Scientist: The target is a GRF-like zinc ribbon domain-containing protein from Zymoseptoria: MVSINLPAGPAEPNCSRCGAHNDDLTRLITKTSNRNGNAGRPYLKCLPCERFVTFDDRRGTSANHQPCDCEKPSRLQLAGKAKGRKLHFVCATGTCGFYTAKVNGEGDVAVIEEDLIGRLAGLLI

The starting nanobody, numbered sequentially, is: EVQLVESGGGLVQAGGSLRLSCVASGIILRDHIIAWYRQPPGNERDWVATIRGDRTMYADSVKGRFTVSRDNAKNTLYLQMNSLEPEDTATYYCWDRRNDIWGQGTLVTVSS

Where do they meet?

Colleague: On target loops spanning A63 to E71 and F98 to A110. The nanobody's framework supplies many contacts, including W47 against target N64 through P67, and CDR2 and CDR3 add others. Every structure here is computed, and every verdict on binding comes from a predicted interface score, not a measurement.

Scientist: What do the nanobody substitutions I33F and T50L do together?

Colleague: The variant scores below the parent, our best design so far. I33 in CDR1 only grazes target D69, and T50 in CDR2 grazes target P67. The larger side chains yield no reliable pose, and those faint contacts don't explain why.

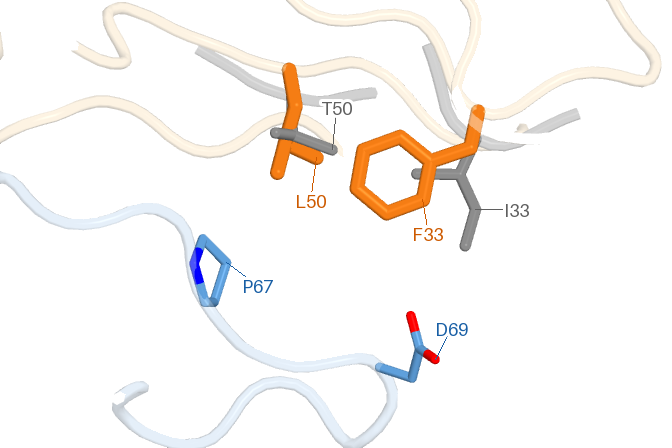
I33F and T50L near target P67 and D69, with old side chains gray, new ones orange and target residues blue. Only one of the repeated predictions is pictured each time, with dashes for its possible hydrogen bonds; the text goes by what most predictions agree on, which may be fewer bonds.

Scientist: And R97D, in CDR3?

Colleague: It is predicted to be strongly deleterious. R97 forms a salt bridge with target D69 and rests against target F98. Aspartate leaves the pose uncertain, plausibly because it is too short for those contacts and shares D69's charge.

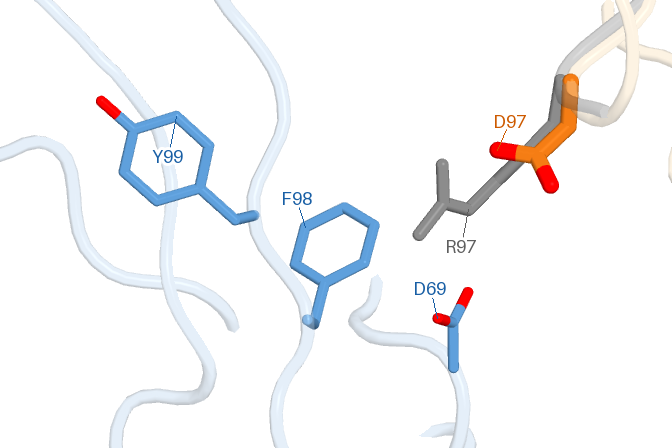
R97D overlaid on the parent's pose, with target D69, F98 and Y99.

Scientist: How about I34M with M57Y?

Colleague: That pair scores far below the parent. I34 in CDR1 has no lasting target contact, while M57 in CDR2 lies against target P67 and E71. No dependable pose emerges, and either substitution could be responsible.

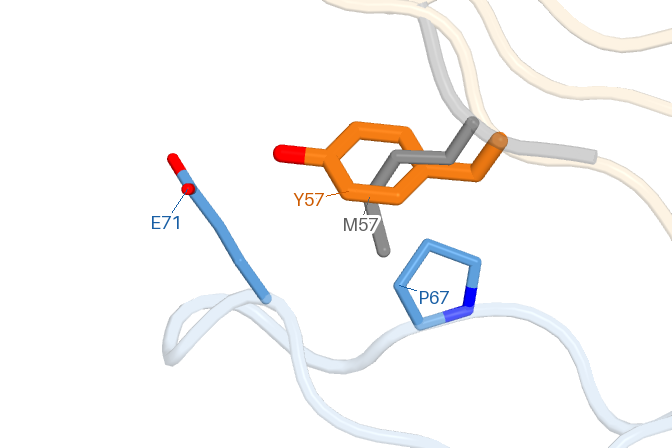
M57Y beside target P67 and E71.

Scientist: What happens with T50D?

Colleague: It scores above the parent and replaces it. Where threonine brushes target P67, aspartate hydrogen-bonds to target Q66, whose amide suits a carboxylate partner. Elsewhere, nanobody D46 gains a salt bridge with target K102, and nanobody R45 and R52 gain hydrogen bonds to the backbone of target V103 and P67, respectively. The benefit may be spread across the interface.

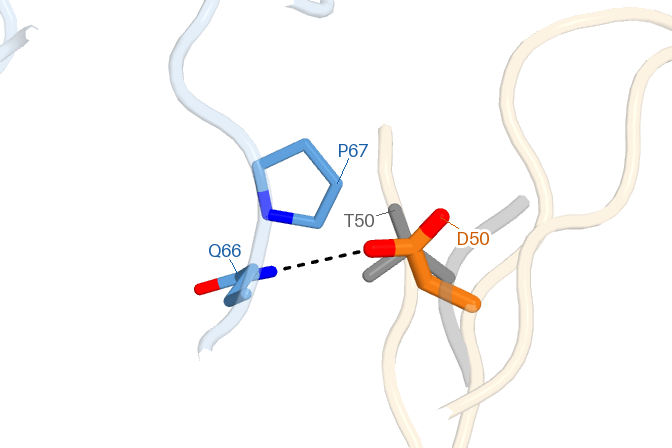
T50D beside target Q66 and P67.

Scientist: Then D50E with A59V?

Colleague: The prediction is strongly deleterious. D50 bonds to target Q66, and A59 in CDR2 sits against target N64. Both side chains grow, and the model finds no convincing pose. Crowding is possible at either position.

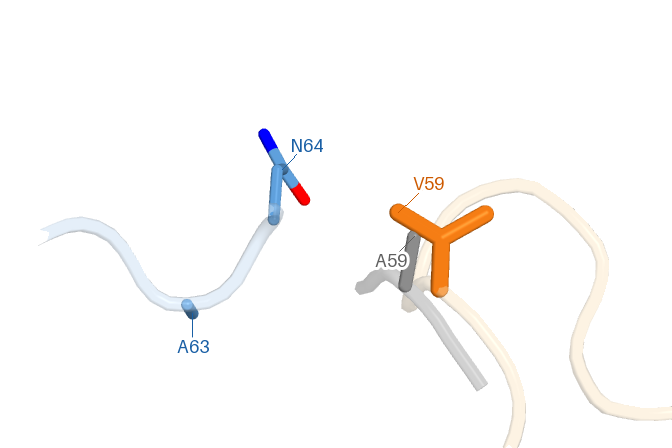
A59V near target A63 and N64.

Scientist: What about L29I with M57F?

Colleague: This variant scores far above the parent and becomes the new one. Position 29 in CDR1 makes no steady contact either way. F57 keeps methionine's contacts with target P67 and E71, and aromatic rings often fit well against proline. Nanobody R45 gains packing against target E106 and G107 and a hydrogen bond to E106's backbone, while nanobody Y37 loses its bond to target Q66. F57 is the likelier contributor, but it isn't isolated.

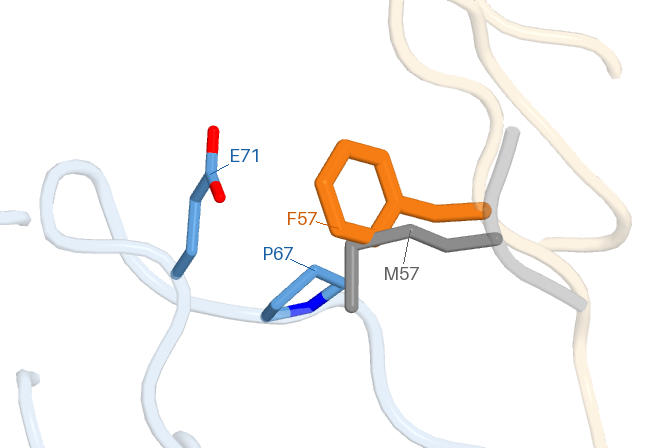
M57F beside target P67 and E71.

Scientist: And R97M?

Colleague: It falls far below the parent, with no trustworthy pose. Methionine is long enough that it might still reach target F98, but cannot form the salt bridge with D69. That suggests the charge matters.

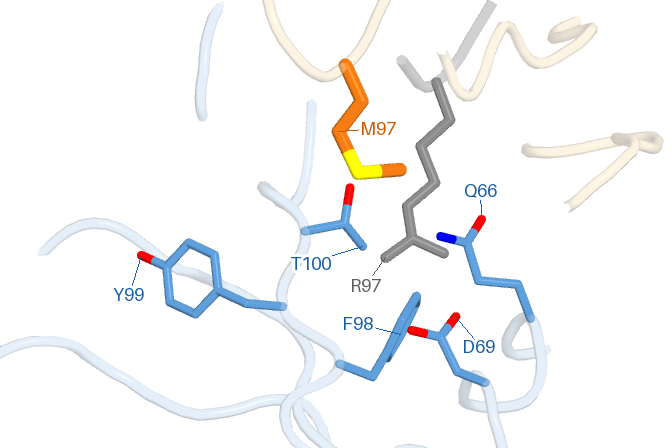
R97M with target Q66, D69 and F98 through T100.

Scientist: What does R52Q do in CDR2?

Colleague: It is predicted to be highly deleterious. In the parent, R52 lies against target P67 and hydrogen-bonds to the backbone of P67 and C68. Glutamine keeps no steady contact, and the nanobody adopts a different pose. Arginine's reach and multiple hydrogen-bond donors seem to anchor it to this loop.

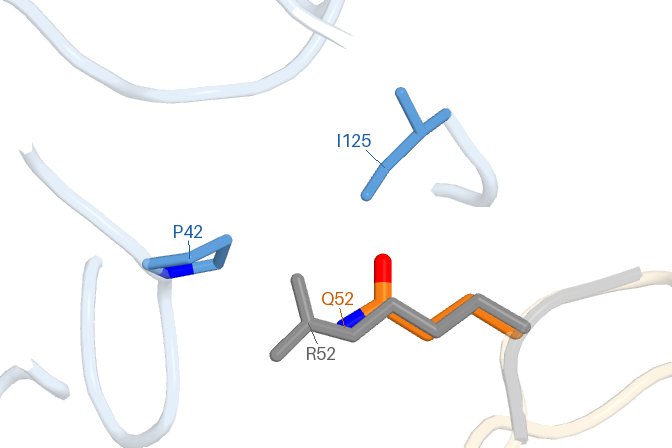
R52Q with the parent overlaid on the new pose, showing target P42 and I125.

Scientist: Suppose F57M comes with Y58D?

Colleague: Together they score far below the parent. M57 still meets target P67 and E71, while its CDR2 neighbor loses a faint contact with target A63. Nanobody Y37 and D50 regain hydrogen bonds to target Q66, but R45 loses its hold on target E106 and G107. That fits F57 favoring those R45 contacts, though Y58D clouds the comparison.

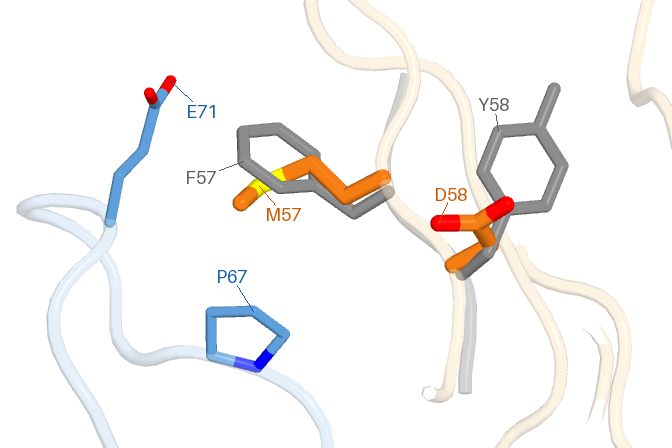
F57M and Y58D, with target P67 and E71.

Scientist: And R52V with F57Y?

Colleague: Strongly deleterious, the prediction says, and the pose is unresolved. Valine cannot supply arginine's bonds to the backbone of target P67 and C68. Tyrosine adds a hydroxyl to the ring facing P67 and E71, but its own effect is unknown.

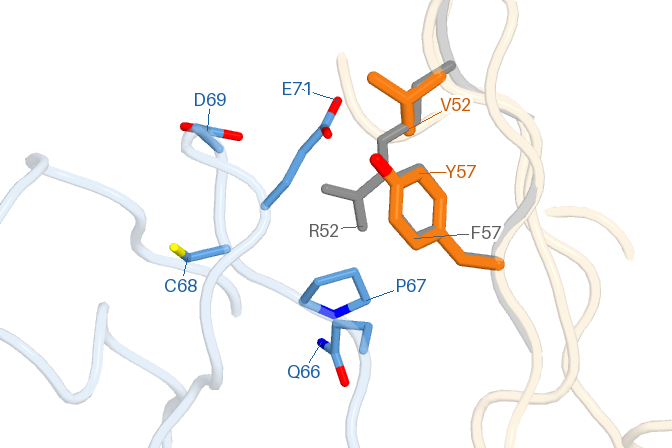
R52V and F57Y overlaid on the parent's pose, with target Q66 through D69 and E71.

Scientist: How does R55Y fare?

Colleague: Its score is far below the parent's. R55 in CDR2 lies against target E71 and forms a salt bridge with it. Tyrosine gives no reliable pose, probably because a neutral ring cannot replace that charge pair.

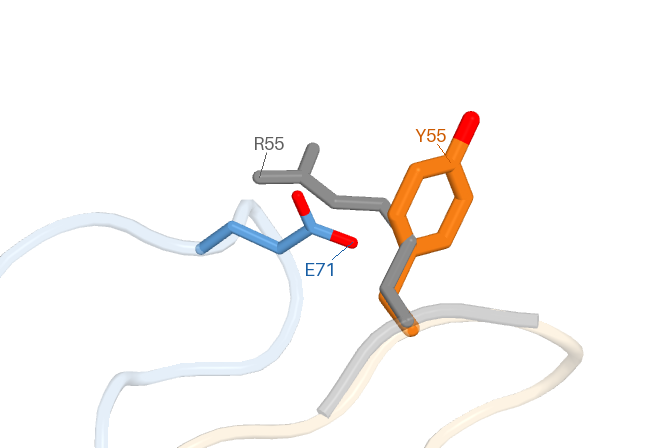
R55Y overlaid on the parent's pose, with target E71.

Scientist: What about A59T with R97V?

Colleague: The pair is predicted to be heavily deleterious. T59 loses alanine's contact with target N64, and V97 only skims target T100, giving up D69 and F98. The framework contacts shift too. Nanobody Q39 and E44 gain bonds to the backbone of target G105, and Y37 meets target V103, but E44 loses its salt bridge with target K102 and R45 leaves V103 and E106. The new contacts apparently don't compensate.

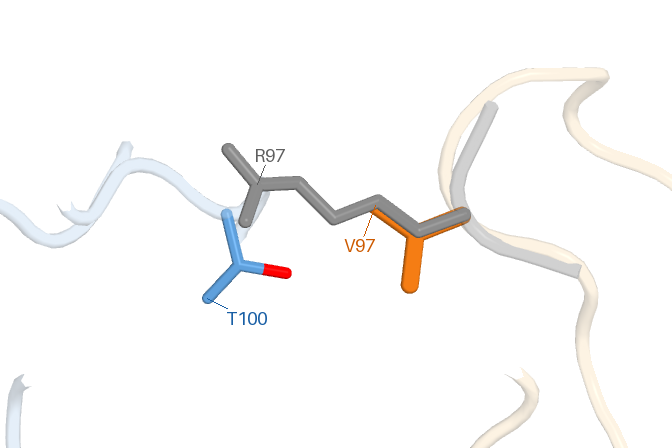
R97V with the parent overlaid on the new pose, showing target T100.

Scientist: And F57I with R97Q?

Colleague: They land far below the parent, without a credible pose. Isoleucine removes the ring against target P67 and E71, and glutamine, though polar, offers target D69 no positive charge. Either loss could matter.

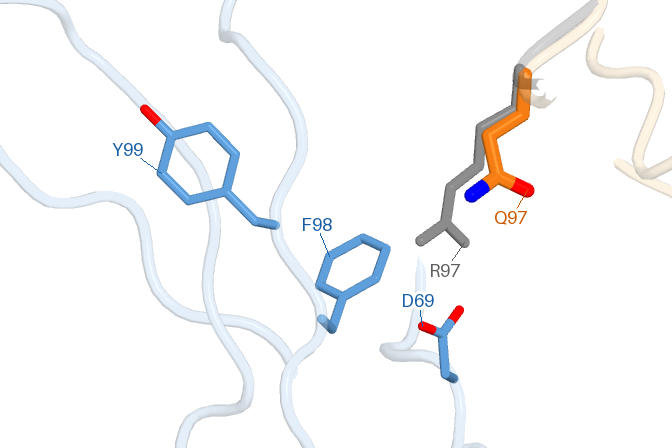
R97Q overlaid on the parent's pose, with target D69, F98 and Y99.

Scientist: What does F57G do alone?

Colleague: It is predicted to be strongly deleterious, and the pose becomes uncertain. Glycine leaves no side chain against target P67 and E71 and makes the backbone more flexible. This position appears to need some bulk.

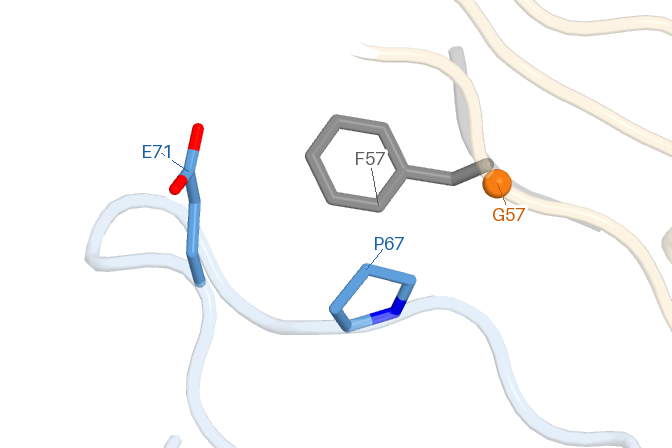
F57G beside target P67 and E71.

Scientist: How about Y58R with R97Y?

Colleague: That variant scores far below the parent. Y58 has only a slight contact with target A63. Tyrosine at 97 might pack against target F98, but it sacrifices the salt bridge with D69. With no dependable pose, the two effects can't be separated.

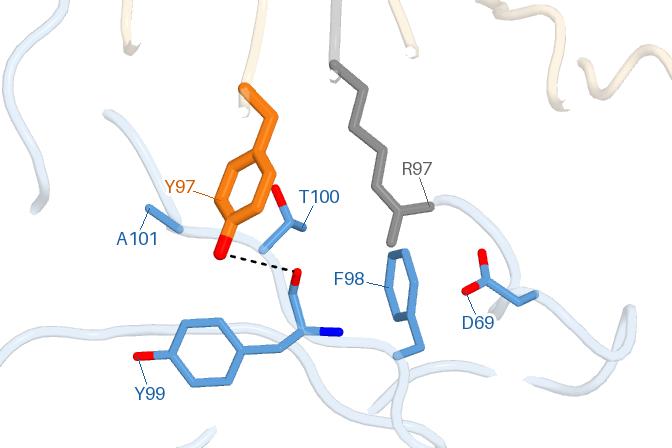
R97Y with target D69 and F98 through A101.

Scientist: And R52I with Y58S?

Colleague: The predicted effect is strongly deleterious, with no settled pose. Isoleucine's side chain cannot hydrogen-bond to the backbone of target P67 and C68, and serine removes the ring near target A63. Losing R52 alone is already costly, so this says little about position 58.

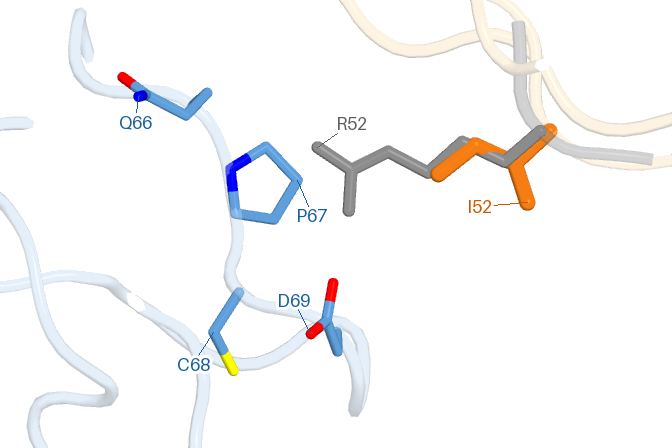
R52I overlaid on the parent's pose, with target Q66 through D69.

Scientist: Which design is best overall?

Colleague: The one carrying L29I, T50D and M57F. It scores far above the start, with a moderately confident predicted interface: EVQLVESGGGLVQAGGSLRLSCVASGIIIRDHIIAWYRQPPGNERDWVADIRGDRTFYADSVKGRFTVSRDNAKNTLYLQMNSLEPEDTATYYCWDRRNDIWGQGTLVTVSS

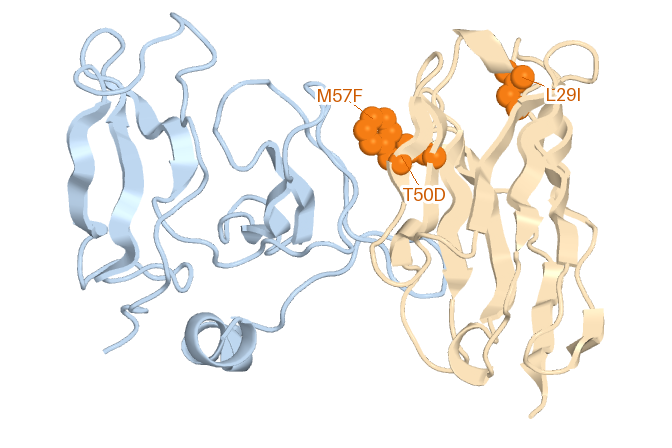
The final complex, with the target pale blue, the nanobody pale orange and side chains that differ from the start as orange spheres.

Scientist: So what does this target want from a binder?

Colleague: The predictions favor three arginines on the nanobody: R97 for target D69 and F98, R55 for target E71, and R52 for the backbone of target P67 and C68. Position 57 suits a substantial nonpolar side chain against P67, with phenylalanine in the best design. Aspartate is favored over threonine at 50, although its bond to target Q66 doesn't persist in the final model.

The framework also carries the interface, though those positions go unvaried. Nanobody W47 covers target N64 through P67, D60 and S61 bond to target N64, acidic E44 and D46 pair with target K102, and R45 lies along target V103 and G105 through G107.

The predictions argue against replacing R52, R55 or R97, or shrinking 57 to glycine. Enlarging A59 or replacing Y58 also looks unfavorable, but those substitutions only appear alongside others.